Substitutions in a nanobody directed at a Nocardioidaceae ABM domain-containing protein

The nanobody covers a helical surface and an adjoining loop on its target, an ABM domain-containing protein from Nocardioidaceae. The helical part mixes aromatic, polar and acidic side chains with several alanines, and the loop carries two consecutive prolines. All structures and binding outcomes described here are computed rather than measured.

Target sequence: MRVSGDPRAVEAFDAATLQGVADRGKAAGAIRHRFFTNGGEVLVIDEWPDRESFQAFFESETDIANVMAAAGATSPPTIEFWDRMDVSESINWD

Starting nanobody: QVQLVESGGGLVQAGGSLRLSCAASGSIFRIKIGGWYRQAPGKQRELVAVITRDGVTNYADSVEGRSTISSDNAKNTVYLQLSSLKPEDTAVYYCNAWVSLLSGDISFKDYWGQGTQVTVSS

Predicted structure:
């Protein structure tokens, strides 16, 4: 998920609310969840077991939209789905 | 699919007010974030205001204190009240809605209206 906005607004957003969203996501099946920025955009990279699990969680979760609004998004968010490749190289990223 | 129709634009004198409306219609959907953006000639499109389904709002600095965004979730309609208008507010105003499609497994998608002209005379 990519959003044009102020990454500082996301970093300053209520930590209990952000942690609550993350905890509910994990309970719904999220495998990985990380925030990145290039200074003008916020990029969230998740791993989920399938699209349906993510879509059901994201539809029910209202605080994600509230965080994006607080970031002052200059464009609507975009969501891309990618399949994890089974590549026989290994580097531990977590 | 979802279609957005803007209304309420027009010519207004400086210091005046306008209320813009954006009605969403179409197949089964839910608006997650509704918003208004604007583009003046020769400028980039900029955020004016956004509102979430929960009523959380954010405003661009240029319109803060002079605008109010609101929504009627039952009617899938988003409103922008502009007041104390200035000539620099002259632009095409675009409605945007980021929606979840409630049928099938289609991902979340954004839709744009065709735009409504707001012209503020000095």
């Amino acid at each position: 998920m990519r959003v044009s906005g102020d990454p500082r607004a996301v970093e300053a957003f209520d930590a209990a609310t952000l942690q609550g969203v993350a905890d509910r996501g994990k309970a719904a099946g999220a495998i990985r969840h990380r925030f990145f920025t290039n200074g003008g955009e916020v990029l969230v990279i998740d791993e989920w077991p399938d699209r349906e699990s993510f879509q059901a969680f994201f539809e029910s979760e209202t605080d994600i939209a509230n965080v994006m609004a607080a970031a002052g998004a200059t464009s609507p968010p975009t969501i891309e789905f990618w399949d994890r490749m089974d590549v026989s190289e290994s580097i531990n990223w977590d | 699919q979802v279609q957005l129709v803007e209304s309420g634009g027009g010519l207004v004198q400086a210091g005046g007010s306008l209320r813009l409306s954006c009605a969403a219609s179409g197949s089964i959907f839910r608006i997650k974030i509704g918003g208004w953006y604007r583009q003046a000639p020769g400028k980039q499109r900029e955020l004016v205001a956004v509102i979430t389904r929960d009523g959380v709002t954010n405003y661009a600095d240029s319109v803060e204190g002079r605008s109010t965004i609101s929504s009627d979730n039952a009617k899938n309609t988003v409103y922008l009240q502009l007041s104390s208008l200035k000539p620099e507010d002259t632009a095409v105003y675009y409605c945007n809605a980021w929606v979840s499609l409630l049928s099938g497994d289609i991902s979340f998608k954004d839709y744009w209206g065709q735009g409504t002209q707001v012209t503020v005379s000095s």

Numbering is sequential along each chain and follows no antibody scheme. Every substitution is made in the nanobody, and each design is compared with its parent, the best design up to that point.

Carrying S107Y, the nanobody is predicted to bind like the parent. In CDR3, S107 only grazes target Q55, and the tyrosine finds no lasting contact, so its ring appears to add nothing. Serine stays.

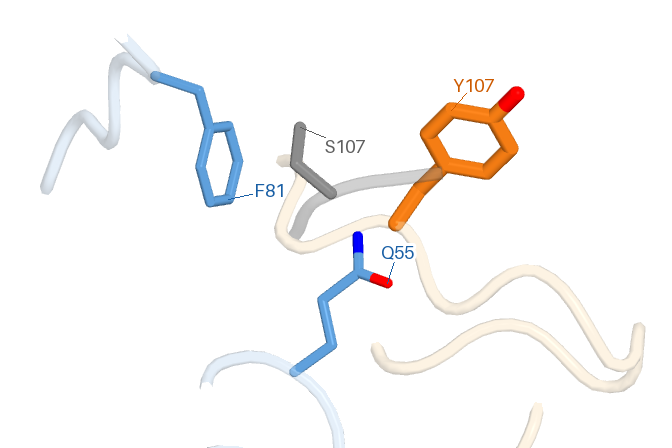
S107Y is shown near target Q55 and F81, with the old side chain in gray, the new one in orange and target residues in blue. Throughout, dashed lines are the polar contacts of just the one model drawn; the text counts only contacts that most of the models share.

The predicted affinity of the D110Y variant sinks below the parent's. D110 of CDR3 rests against P76 in the target loop, whereas the variant cannot be placed reliably on the target. A bulky ring may fit poorly here, and it is not kept.

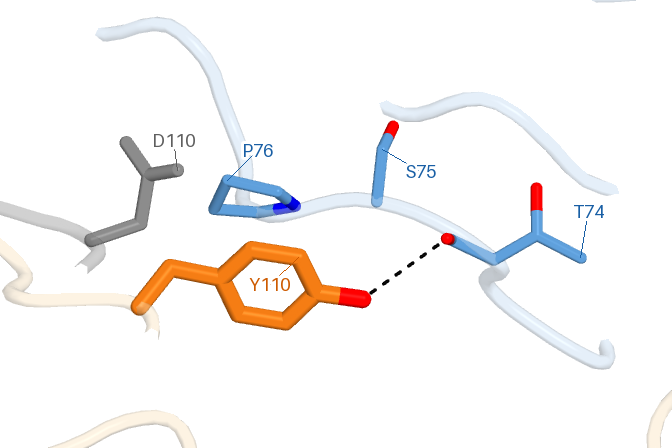
D110Y is shown with target T74, S75 and P76.

L102T+S107N+D110V leaves the nanobody's modelled hold looser. In the parent, L102 and S107 brush target E59 and Q55, respectively, while D110 meets target P76. The variant has no dependable binding geometry, so the loss cannot be traced to any one substitution. None is retained.

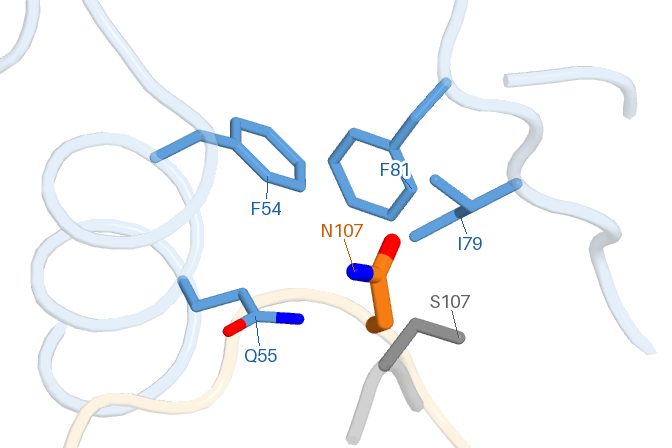
S107N is shown near target F54, Q55, I79 and F81, with the variant laid onto the parent's pose.

Introducing R53P+S107H+D110E is expected to raise binding. H107 now lies against target I79, E110 preserves the contact with target P76, and position 53 in CDR2 has no stable partner before or after. The nanobody also shifts: its I33 moves from target A65 and M68 to A69, and its T52 and D54 settle against target N66. The substitutions share the credit, and this design becomes the parent.

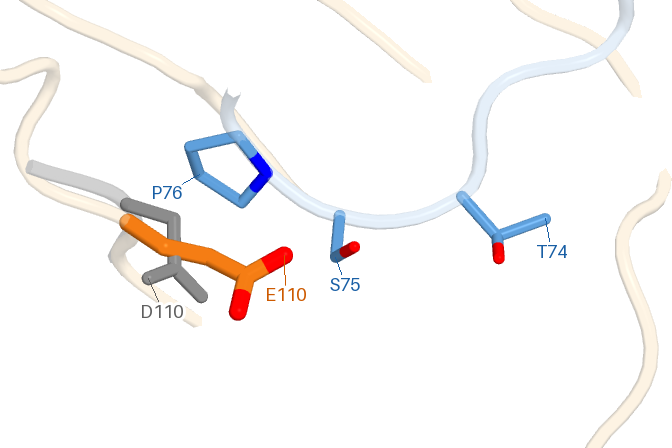
D110E is shown with target T74, S75 and P76, with the earlier nanobody laid onto the new pose.

With V56T, the nanobody is predicted to bind far worse than the parent. V56 of CDR2 leans on target N66, and no convincing complex emerges with threonine. The two side chains have similar shapes, which suggests that a hydroxyl is a poor replacement for a methyl group here. Valine stays.

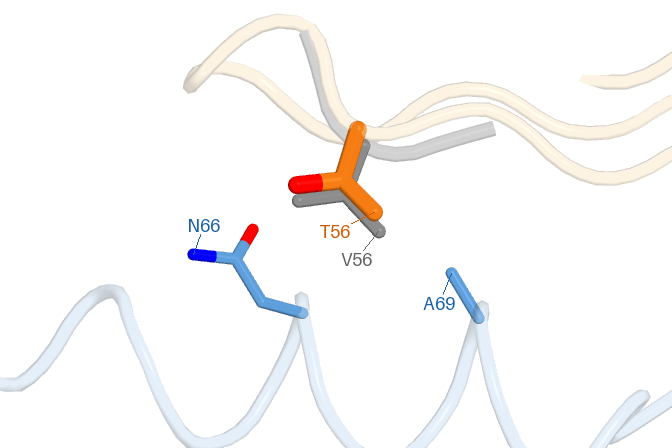
V56T is shown near target N66 and A69, with the variant superposed on the parent's pose.

The E110Y variant's computed affinity falls far below the parent's. E110 sits against target P76, while tyrosine again leaves the nanobody's placement uncertain. This position seems to prefer an acidic side chain to a large aromatic one, and glutamate remains.

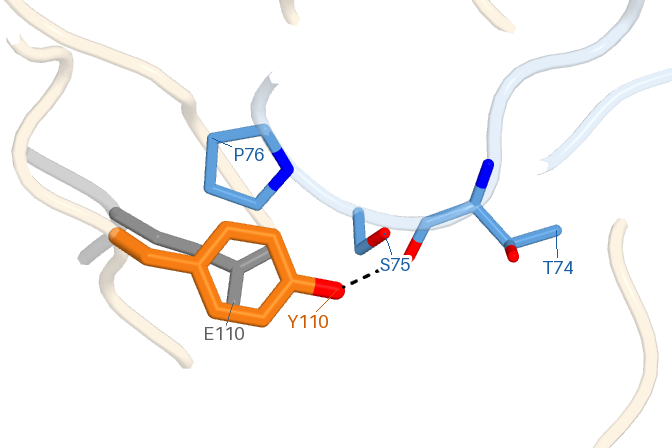
E110Y is shown beside target T74, S75 and P76.

D54H makes the predicted hold much looser. D54 of CDR2 hydrogen-bonds to target T62 and N66, although it lies near the like-charged target D63. Histidine removes the negative charge but yields no reliable pose, perhaps because its ring cannot fit among these polar groups. It is discarded.

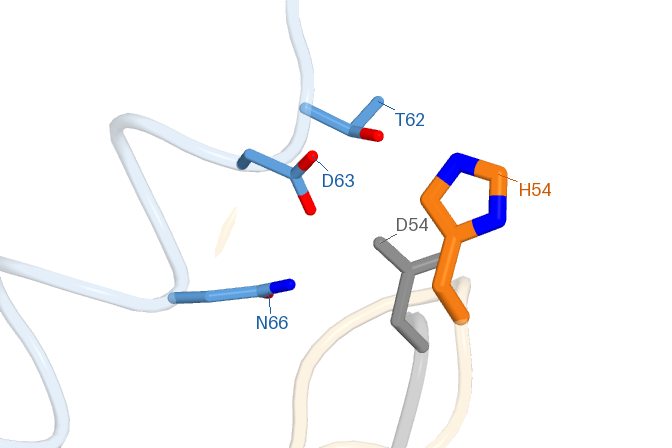
D54H is shown with target T62, D63 and N66.

Introducing G34M raises predicted binding. Neither glycine nor methionine at this CDR1 position touches the target consistently. Elsewhere, framework Y37 gains contact with target T74, and W98 of CDR3 loses contact with target P77. Methionine may act through the nanobody's internal packing, but the contacts do not establish a cause. This design becomes the parent.

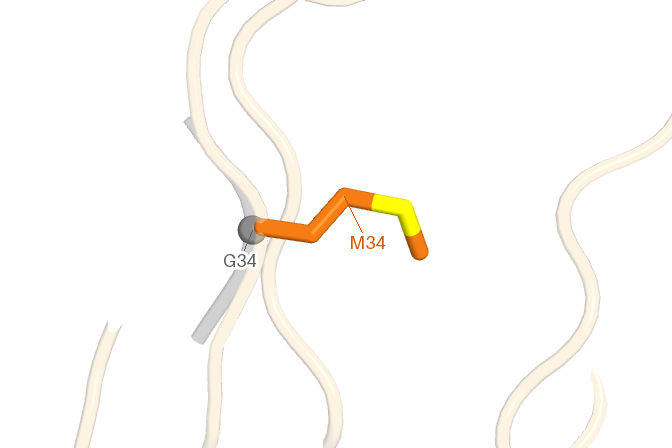
G34M is shown with no target residue close enough to be drawn.

Carrying D54T, the nanobody is expected to bind about as well as the parent. Threonine keeps the hydrogen bond to target N66 but gives up packing there and the bond to target T62. Relief of repulsion from target D63 may offset these losses, so a small polar residue seems sufficient. The parent keeps D54.

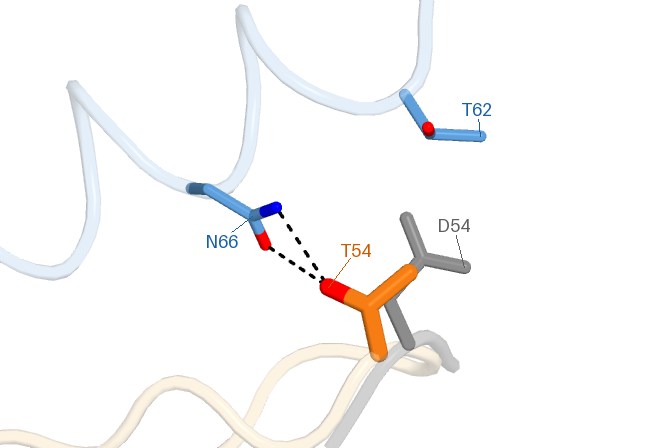
D54T is shown with target T62 and N66.

The S103Y variant's modelled affinity stays roughly level with the parent's. In CDR3, serine's hydrogen bond to target E59 gives way to tyrosine packing against the same residue, and nanobody R30 gains a salt bridge to it. The exchange appears to balance out and is not adopted.

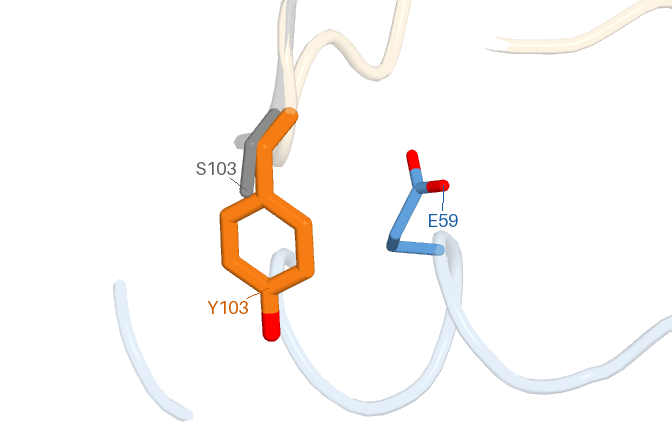
S103Y is shown beside target E59.

S100L leaves the predicted hold tighter. S100 of CDR3 has no persistent contact in the parent, whereas leucine reaches target F58, plausibly burying part of its hydrophobic ring. Nanobody R30 gains a salt bridge to target E59, and framework Y37 and L47 add a hydrogen bond and packing, respectively, at target T74. Hydrogen bonds from nanobody S103 and G104 to target E59 are lost. This design becomes the parent.

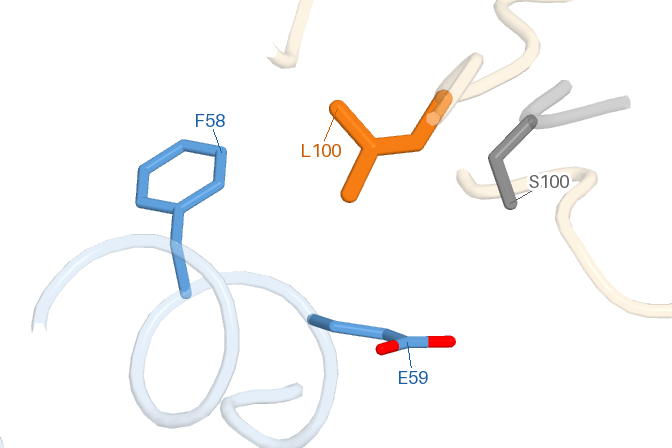
S100L is shown with target F58 and E59.

Introducing D54E+G104A+F108L is expected to lower binding. E54 still hydrogen-bonds to target N66 but no longer to T62, and A104, like glycine, only skims target Q55. L108 retains target F58, P76 and P77 but misses I79, while nanobody L100 loses F58. Thinner hydrophobic coverage may contribute, though no substitution is isolated. The parent stands.

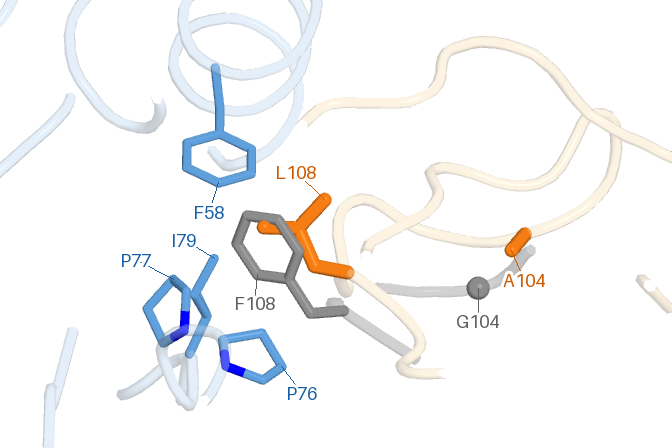
F108L and G104A are shown with target F58, P76, P77 and I79.

With V50R+L100F+I106V, the nanobody is predicted to bind far worse. Position 50 in CDR2 trades packing against target A69 for a hydrogen bond to the A73 backbone, and F100 touches target F58 and E59. The shorter V106 loses target F54, F58 and a backbone hydrogen bond to Q55, while framework Y37 separates from target T74. The new contacts apparently fail to compensate, and the set is dropped.

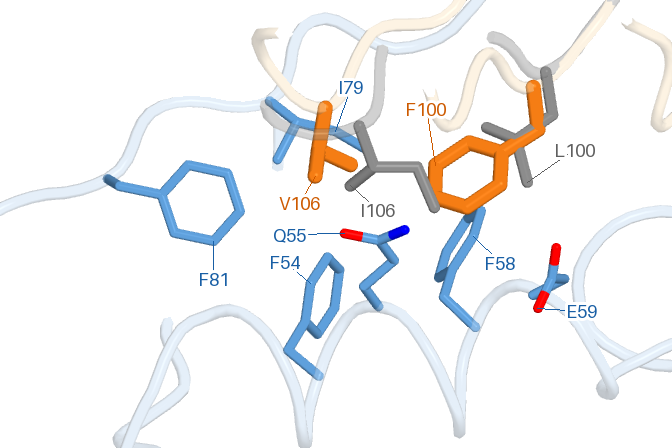
I106V and L100F are shown with target F54, Q55, F58, E59, I79 and F81.

The W98F variant's predicted affinity sinks far below the parent's. Tryptophan spans target M68 and the loop from A73 to P76, but phenylalanine reaches only S75 and P76. Framework Y37 and L47 also lose target T74. The larger indole ring seems necessary to bridge helix and loop, and it stays.

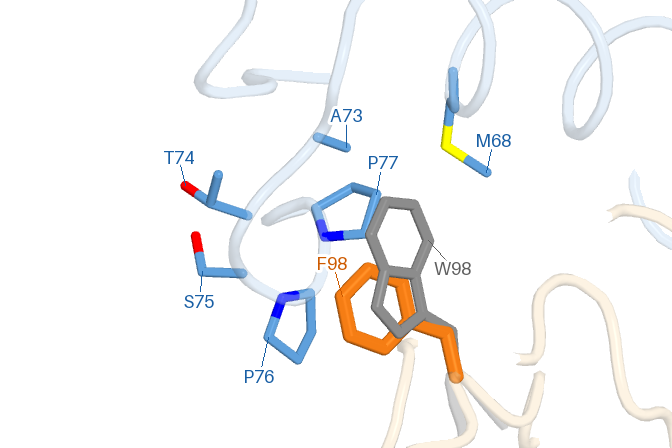
W98F is shown with target M68 and residues A73 through P77.

F108Q leaves the computed hold much looser. The CDR3 phenylalanine lies across target F58, P76, P77 and I79, whereas glutamine makes no sustained contact. Nanobody I33, D54 and V56 lose contacts too. A polar amide is probably ill suited to this nonpolar patch, and F108 is kept.

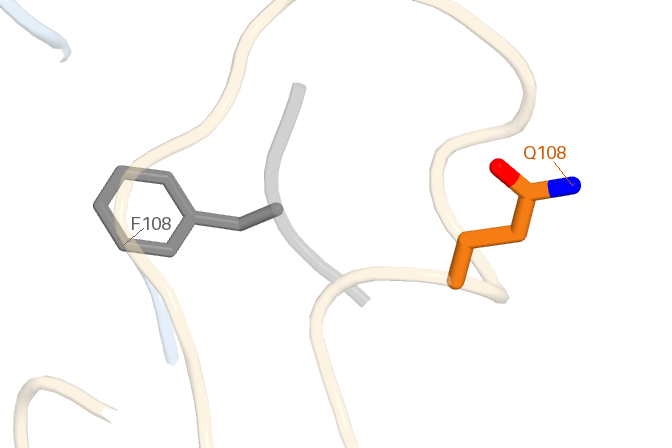
F108Q is shown with the parent laid onto the new pose and no target residue near enough to draw.

Introducing R30Y+V50R+G104R lowers predicted binding. Y30 in CDR1 replaces the salt bridge to target E59 with a hydrogen bond, and R104 merely brushes target R51 and Q55. R50 again bonds to the target A73 backbone as framework contacts with T74 disappear. This recurrence casts suspicion on V50R, although it is not tested alone. The parent is unchanged.

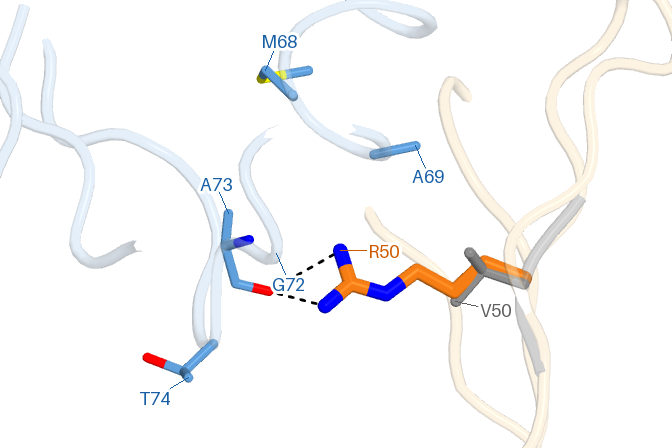
V50R is shown with target M68, A69, G72, A73 and T74.

Carrying I33L+D105L+F108D, the nanobody is expected to bind far worse than the parent. L33 keeps target A69 and exchanges A65 for T74. L105 forfeits aspartate's salt bridge to target R51 and its contact with F81, while D108 scarcely reaches target F58 and P76. The result agrees with F108Q, but the other substitutions may also contribute. None is kept.

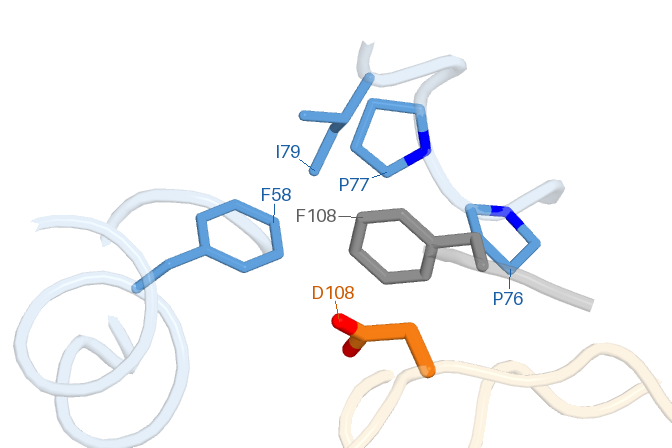
F108D is shown with target F58, P76, P77 and I79.

The modelled affinity of the L100S+G104S+E110D variant falls far below the parent's. S100 hydrogen-bonds to target E59 instead of covering F58, S104 has no steady partner, and D110 still meets target P76. Nanobody L47, D105 and I106 also lose contacts. Given the earlier gain from S100L, removing the leucine probably explains part of the decline, and the parent is retained.

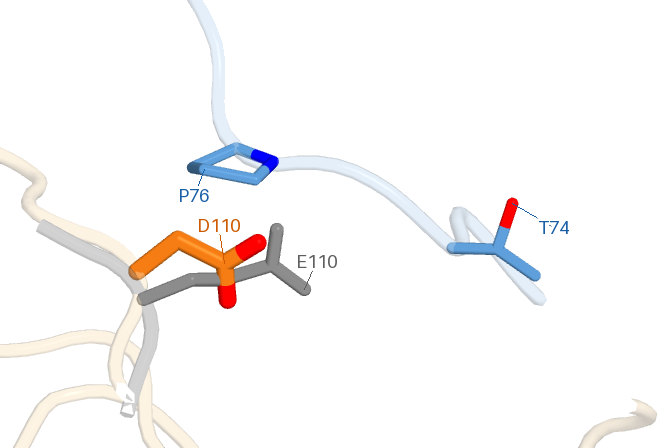
E110D is shown with target T74 and P76.

The best design overall carries G34M+R53P+S100L+S107H+D110E. It is predicted to bind far better than the starting nanobody, and its interface is modelled with confidence.

Final sequence: QVQLVESGGGLVQAGGSLRLSCAASGSIFRIKIMGWYRQAPGKQRELVAVITPDGVTNYADSVEGRSTISSDNAKNTVYLQLSSLKPEDTAVYYCNAWVLLLSGDIHFKEYWGQGTQVTVSS

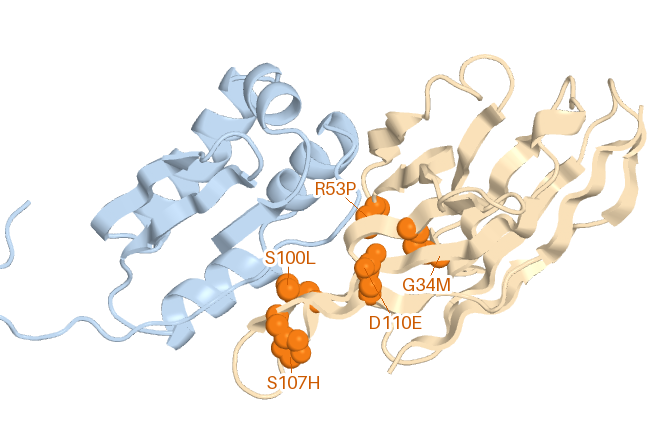
The whole final complex is shown with the target in pale blue, the nanobody in pale orange and the side chains that differ from the start as orange spheres.

Against this target, the predictions favor a CDR3 rich in large hydrophobic side chains. W98 spans target M68 and the loop, F108 covers target F58, P76, P77 and I79, and L100 adds to the burial of F58. Single substitutions support all three. Evidence for I106 against target F54 and F58, and for salt bridges from R30 to target E59 and D105 to target R51, comes only from combined changes.

Around this core, the predictions favor valine at nanobody position 56 and a small hydrogen-bonding residue, aspartate or threonine, at 54, both facing target N66. They also favor an acidic residue at 110 beside target P76, methionine over glycine at 34, and framework Y37 and L47 seated against target T74, while P53, H107 and E110 are supported as a set. They argue against a smaller ring at 98, polar residues at 108, serine at 100, tyrosine at 110, histidine at 54, threonine at 56 and, less certainly, arginine at 50.